# Nanobody variants against a PTS EIIB protein

The target is a PTS EIIB type-3 domain-containing protein from Bacillota.

Target sequence: MNILLVCAAGMSTSILVSKMKKSLEPDQQDWVIEAHPIGELSDYINNFDVVLLGPQVSHKLKGVEKEYGSYGKPIAVINSLHYGMGNGKKVVEFAIELVHKNNL

Starting nanobody, numbered sequentially rather than by an antibody scheme: QVQLVESGGGLVQPGGSLRLSCAASGFTFSMSVMTWVRQAPGKGPEWIAVIYLSGDTQRTDSTKGRFTISRDNAKNTLYLQMTSLKPEDTALYYCAKLGYGGLKRHIVYRGPGTQVTVSS

This is the structural model for those sequences.
């Protein structure tokens, strides 16, 4: 599964991405997790299965859904506690649940 | 090697209860979305319930709240608690792991199932 984190320009999400990668189980090691600024979303969205917005861009959720909703990828905001604590496993779990709920 | 092995089926009288178990191995159970499906003779498969990593559940309305899905990640085991069983609940019940693809309820692994027969 390929997970896209969307952040504000100049925001560091590399620590969260690293913690998410470290939380992956042996049967998940081929998963791709990348963070990209919201302004570059059109360049990357097709390469990913799920789009997670950082809390700092949560106010842009409706705009992102309007512009990119036709791509069929689930889009949601990361829980601010999990994001702030750098809880990579909870963010991976959230991505898994989001994809499955979208496919129901 | 992935394995899903169901147990706990059998013959039960109407109004009775059963707990089905599904023993899982060969994949990370705690990071998997799991489901129960049933198939009655001459019918297509019917989704029963799903359980997420968080423990959140969804279930089909057709069983009218009589069936409850649960999991024990420490034992790598999925459960279906069935109560107030009716003859129309007679089916092969199997557990399955859902995949991450874009298909609705995409099953990547399933067990052989356990037979539940509700008859007086």

All structures and binding effects described here are computed, not measured.

## The binder's CDR loops

Is changing binder Val33 to Gln in CDR1 and Gln58 to Ile in CDR2 a predicted gain, a loss or neutral, given a start with no reliably modelled contacts? A loss. The mutant cannot be placed with confidence either, so contacts offer no explanation, and the start remains the baseline.

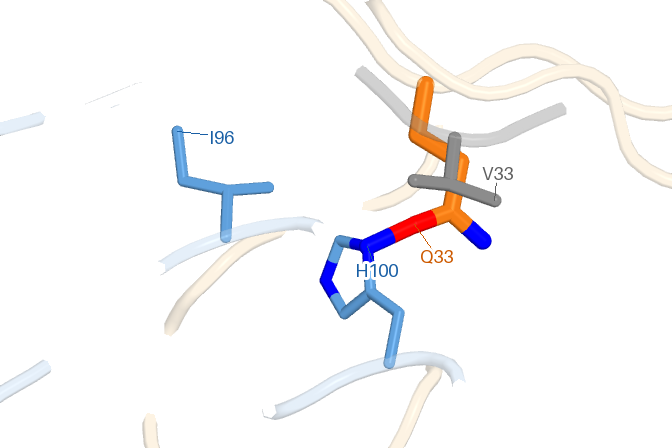
Val33 to Gln near target Ile96 and His100, with the old side chain gray, the new one orange and target residues blue. Each close-up shows one of several predicted models, with close polar atoms joined by dashes; the discussion ignores those that don't recur across predictions.

Can a mutant with Thr28 to His and Tyr52 to Asp, both at sites without defined contacts, out-bind the baseline? No, it is predicted to fall short. Its position on the target stays uncertain.

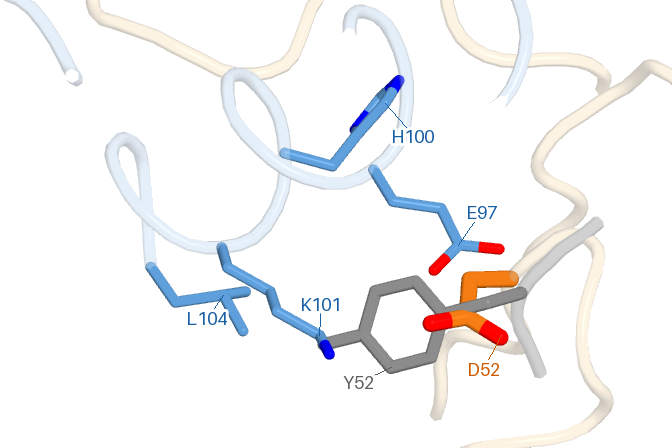
Tyr52 to Asp near target Glu97, His100, Lys101 and Leu104.

With Tyr100 to Gln and Arg105 to Tyr in CDR3, whose contacts are also undefined, would the binder hold on more firmly? No, less firmly, by prediction. Again, no dependable structure shows why.

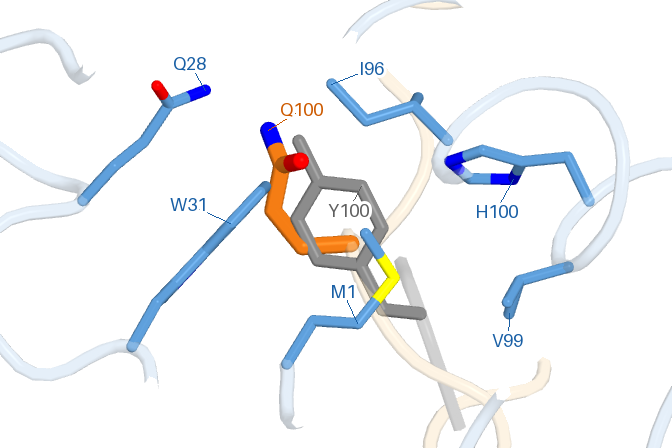
Tyr100 to Gln among target residues including Met1, Val99 and His100.

Does changing Gln58 to Arg and Arg105 to Ile, neither with a known partner, count as a gain, a loss or neutral? A predicted gain, and this mutant becomes the baseline. The binder now settles into place, with Ile105 against target His100 and Asn103, and Arg58 grazing target Lys101 and Leu104. A nonpolar side chain at 105 may suit the end of this target helix, though the two changes share the credit.

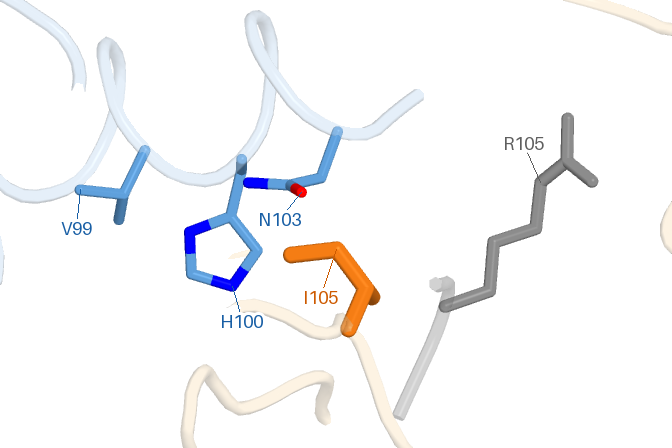
Arg105 to Ile, overlaid beside target Val99, His100 and Asn103.

## CDR1 and CDR3

Binder Thr28 hydrogen-bonds to and rests against target Glu25, while binder Gly99 brushes target His100. Can Thr28 to Tyr with Gly99 to Pro out-bind the baseline? No, it is predicted to fall far short. The binder loses its defined placement, perhaps because tyrosine is too bulky or proline distorts CDR3.

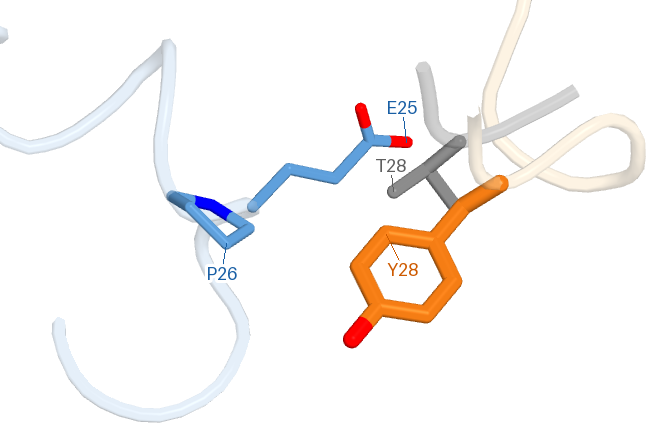
Thr28 to Tyr beside target Glu25 and Pro26.

Would the binder grip more firmly with Thr28 to Asp, at the bond to target Glu25, and Ile105 to Arg, at the contact with target His100 and Asn103? No, the computed grip is far weaker. No reliable arrangement remains. Aspartate could repel Glu25, and restoring arginine could undo the packing at 105.

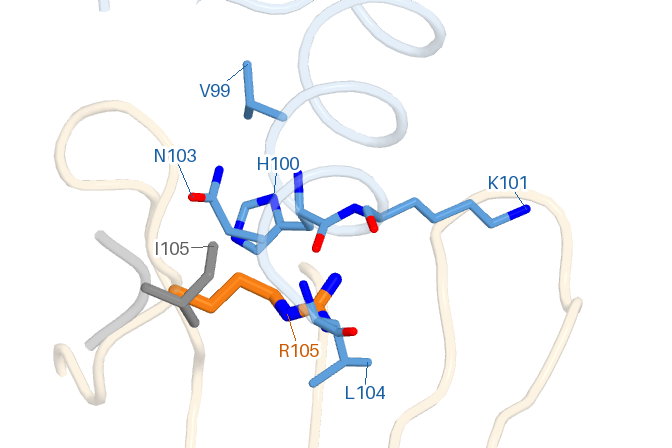
Ile105 to Arg, overlaid near target His100, Lys101, Asn103 and Leu104.

Binder Leu103 only skims target Tyr71, Gly72, Lys73 and Asn103. Is Leu103 to Gly a gain, a loss or neutral? A large predicted gain, carried into the baseline. Gly103 makes no lasting contact, but binder Thr28 adds a backbone hydrogen bond to target Glu25, and binder Val108 meets target Asp27. The benefit seems indirect: shedding a little-used side chain may let the loop seat better.

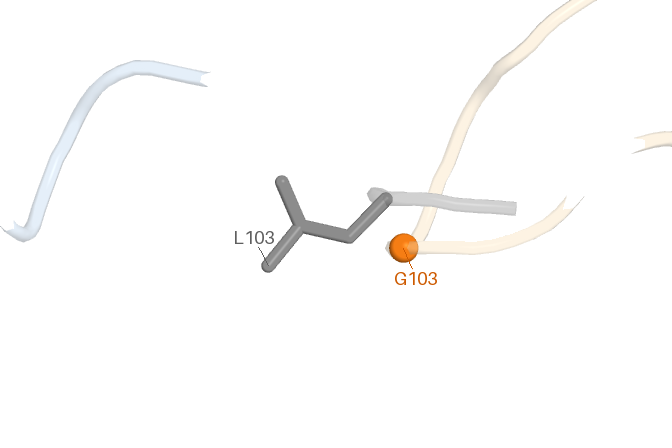
Leu103 to Gly in overlay, with no target residue near enough to draw.

## The target's C-terminal helix and tail

Can Leu53 to Gln, where the binder's leucine lies against target Glu93 and Ile96, out-bind the baseline? No, it falls far short in the prediction. Glutamine reaches the same residues, but the binder shifts, its Val50 leaving target Leu104 and its Val108 leaving target Asp27. A polar amide is probably a poor partner for hydrophobic Ile96.

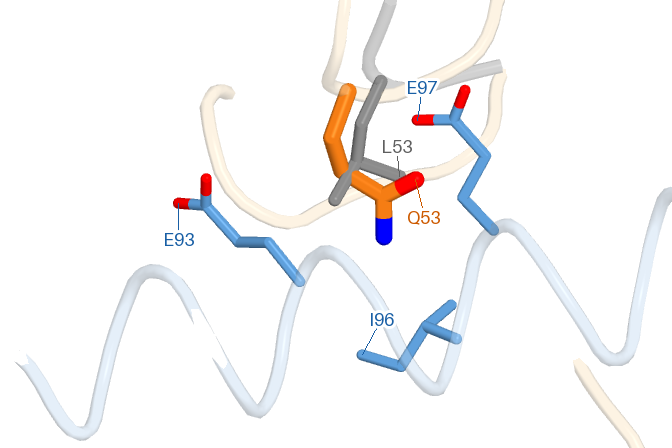
Leu53 to Gln beside target Glu93, Ile96 and Glu97.

Binder Ile105 sits against target Asn103 and Leu104, and binder Val108 against target Asp27. Would Ile105 to Leu with Val108 to Ile give a firmer hold? No, a far looser one is predicted. Leu105 contacts target His100 and Asn103, Ile108 has no steady partner, and Thr28 loses its backbone bond. Both changes preserve hydrophobicity, so shape probably matters at one or both sites.

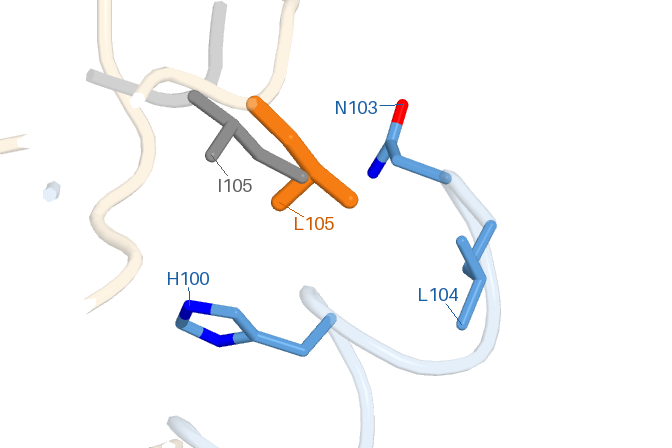
Ile105 to Leu beside target His100, Asn103 and Leu104.

Binder Arg58 leans on target Leu104 and hydrogen-bonds to its backbone. Is Arg58 to Val a gain, a loss or neutral? About neutral for predicted binding, so the baseline keeps arginine. Valine still touches Leu104, although the hydrogen bond and binder Val50's contact there disappear. Those interactions may contribute little overall.

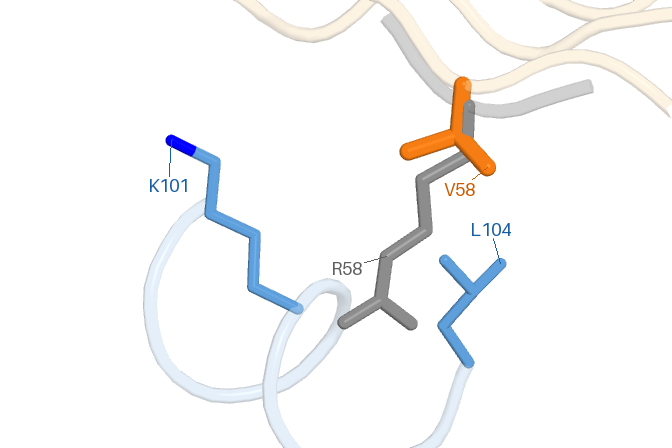
Arg58 to Val beside target Lys101 and Leu104.

Can Tyr100 to Arg, replacing a binder ring nestled against target Asp49, Val99 and Asn103, out-bind the baseline? No, it is expected to fall far short. Arginine still touches Asp49 and Val99 and forms a salt bridge with Asp49. However, Thr28's backbone bond goes, as do binder Met31's contact with target Lys89 and binder Lys97's salt bridge with target Asp27. The new charge pair apparently cannot replace the ring's fit.

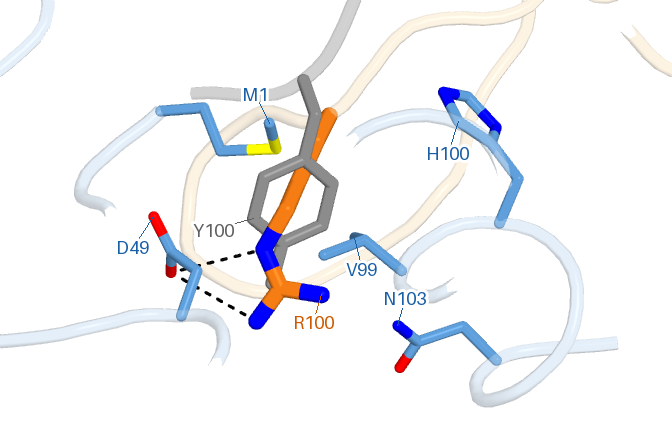
Tyr100 to Arg among target residues including Asp49, Val99 and Asn103.

## Around the target's acidic loop

Would the binder hold more firmly with Met31 to Asp, where methionine lies along target Lys89 and Glu93? No, less firmly, as modelled. Aspartate forms a salt bridge with Lys89 but sits near the like charge of target Glu25, and Thr28's backbone bond and Val108's contact vanish. Repulsion and lost packing likely outweigh the bridge.

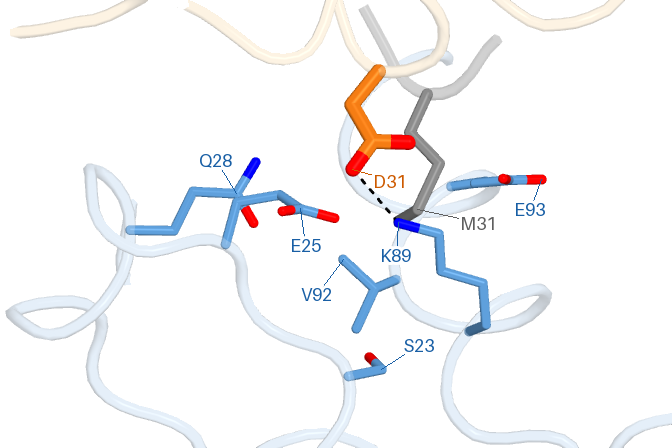
Met31 to Asp among target residues including Glu25, Lys89 and Glu93.

Binder Thr28 hydrogen-bonds to target Glu25, and binder Val33 touches target His100. Is Thr28 to Asn with Val33 to Ile a gain, a loss or neutral? A large predicted loss. Asn28 still bonds to Glu25, though the backbone bond is gone, and Ile33 also reaches target Ile96. Binder Tyr100 gains contact with target Met1 and a hydrogen bond to target Asp49.

CDR2 suffers, however: Val50 leaves target Leu104, Leu53 leaves target Ile96, Ser54 loses its backbone bond to target Glu97, and Arg58 nears the like charge of target Lys101. The larger isoleucine may wedge this loop away, but neither change is tested alone.

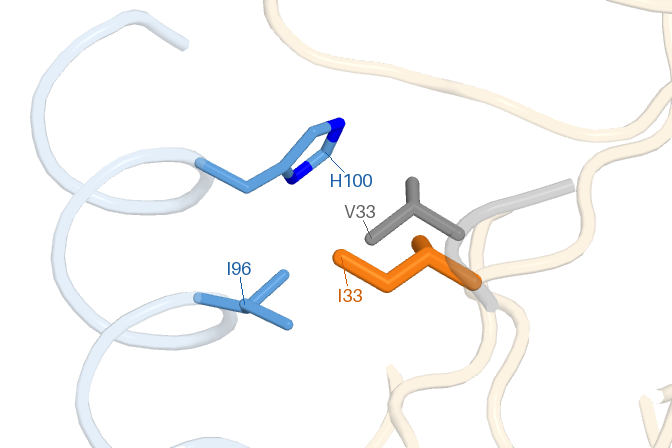
Val33 to Ile beside target Ile96 and His100.

Can Tyr109 to Arg, at a binder residue that just grazes target Asp27, out-bind the baseline? No, its predicted binding falls short. Despite its opposite charge, arginine makes no steady contact, and Val108 also lets go of Asp27. Binder Tyr100 trades target Asn103 for Met1. The ring at 109 may help position CDR3.

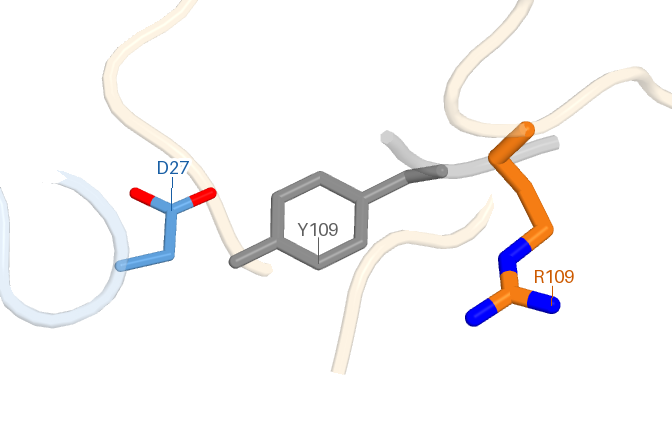
Tyr109 to Arg near target Asp27.

## Around target His100

Would the binder hold more firmly with Tyr100 to Gly, at the ring touching target Asp49, Val99 and Asn103? No, far less firmly, by prediction. The binder can no longer be placed reliably. Together with the arginine mutant, this suggests that the ring is an anchor.

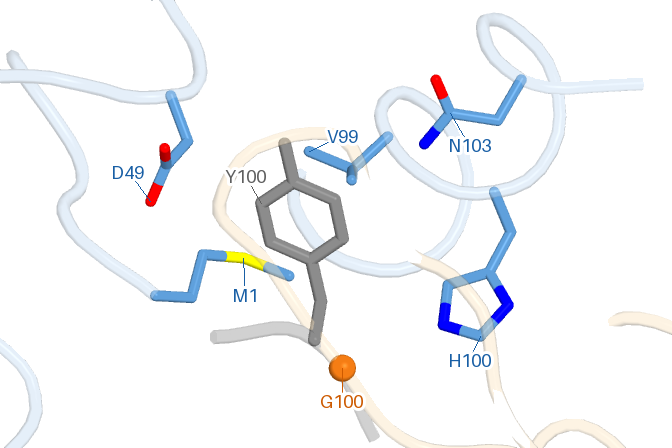
Tyr100 to Gly among target residues including Asp49, Val99 and Asn103.

Binder Tyr52 rests on target Glu97, His100 and Lys101. Is Tyr52 to Phe a gain, a loss or neutral? A predicted gain, and it joins the baseline. Phenylalanine keeps those partners and adds target Leu104. Binder Leu53 gains a backbone hydrogen bond to Glu97, and binder Arg58 settles against Lys101. Dropping the hydroxyl probably lets the ring fit more snugly.

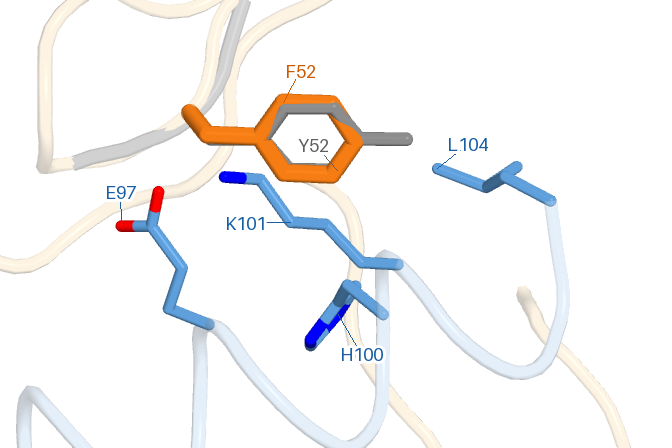
Tyr52 to Phe beside target Glu97, His100, Lys101 and Leu104.

Binder Gly99 brushes target His100, and binder Tyr109 now rests against target Asp27. Can Gly99 to Ser with Tyr109 to Arg out-bind the baseline? No, it is computed to fall short. Ser99 still only brushes His100, while Arg109 and Val108 lose touch with Asp27. Thr28 packs against target Glu25, but it and Leu53 lose their backbone bonds. Arginine alone is unfavorable in the earlier mutant, so serine's effect is unclear.

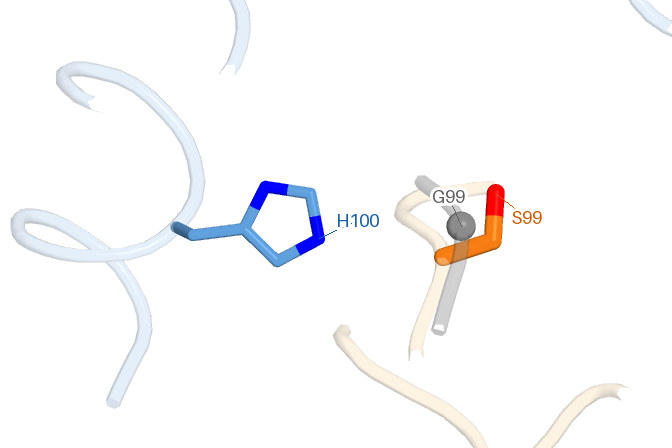
Gly99 to Ser near target His100.

## The whole interface

The best design carries Tyr52 to Phe, Gln58 to Arg, Leu103 to Gly and Arg105 to Ile. It has a confidently modelled interface and is predicted to bind far better than the start.

Its sequence: QVQLVESGGGLVQPGGSLRLSCAASGFTFSMSVMTWVRQAPGKGPEWIAVIFLSGDTRRTDSTKGRFTISRDNAKNTLYLQMTSLKPEDTALYYCAKLGYGGGKIHIVYRGPGTQVTVSS

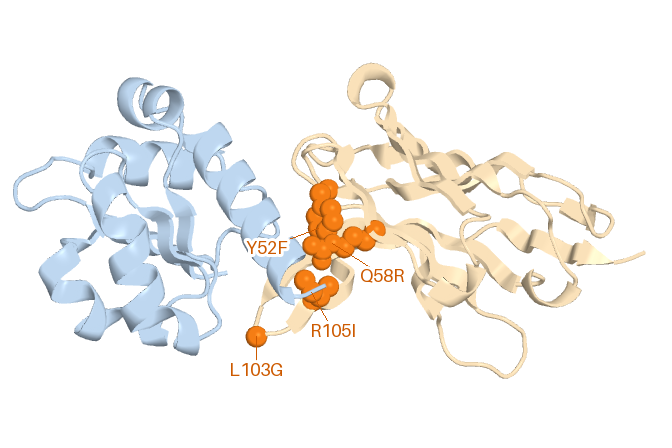
The final complex, with the target pale blue, the binder pale orange and side chains that differ from the start as orange spheres.

What does this target want from a binder? The predictions favor well-fitted, largely nonpolar side chains along its C-terminal helix and tail: binder Met31, Val33, Val50, Phe52, Leu53 and Ile105, with aromatic Tyr100 as an anchor. They prefer glycine to leucine at binder position 103 and accept arginine or valine at 58.

Polar contacts frame this packing. Binder Thr28 and Ser54 hydrogen-bond to target Glu25 and Glu97, respectively, while binder Asp56 and Lys97 form salt bridges with target Lys101 and Asp27. Binder Val108 and Tyr109 also lie against Asp27.

The predictions disfavor an acid at binder position 31, a polar amide at 53, and loss of the ring at 100 or 109. They also argue against trading good packing for a new salt bridge.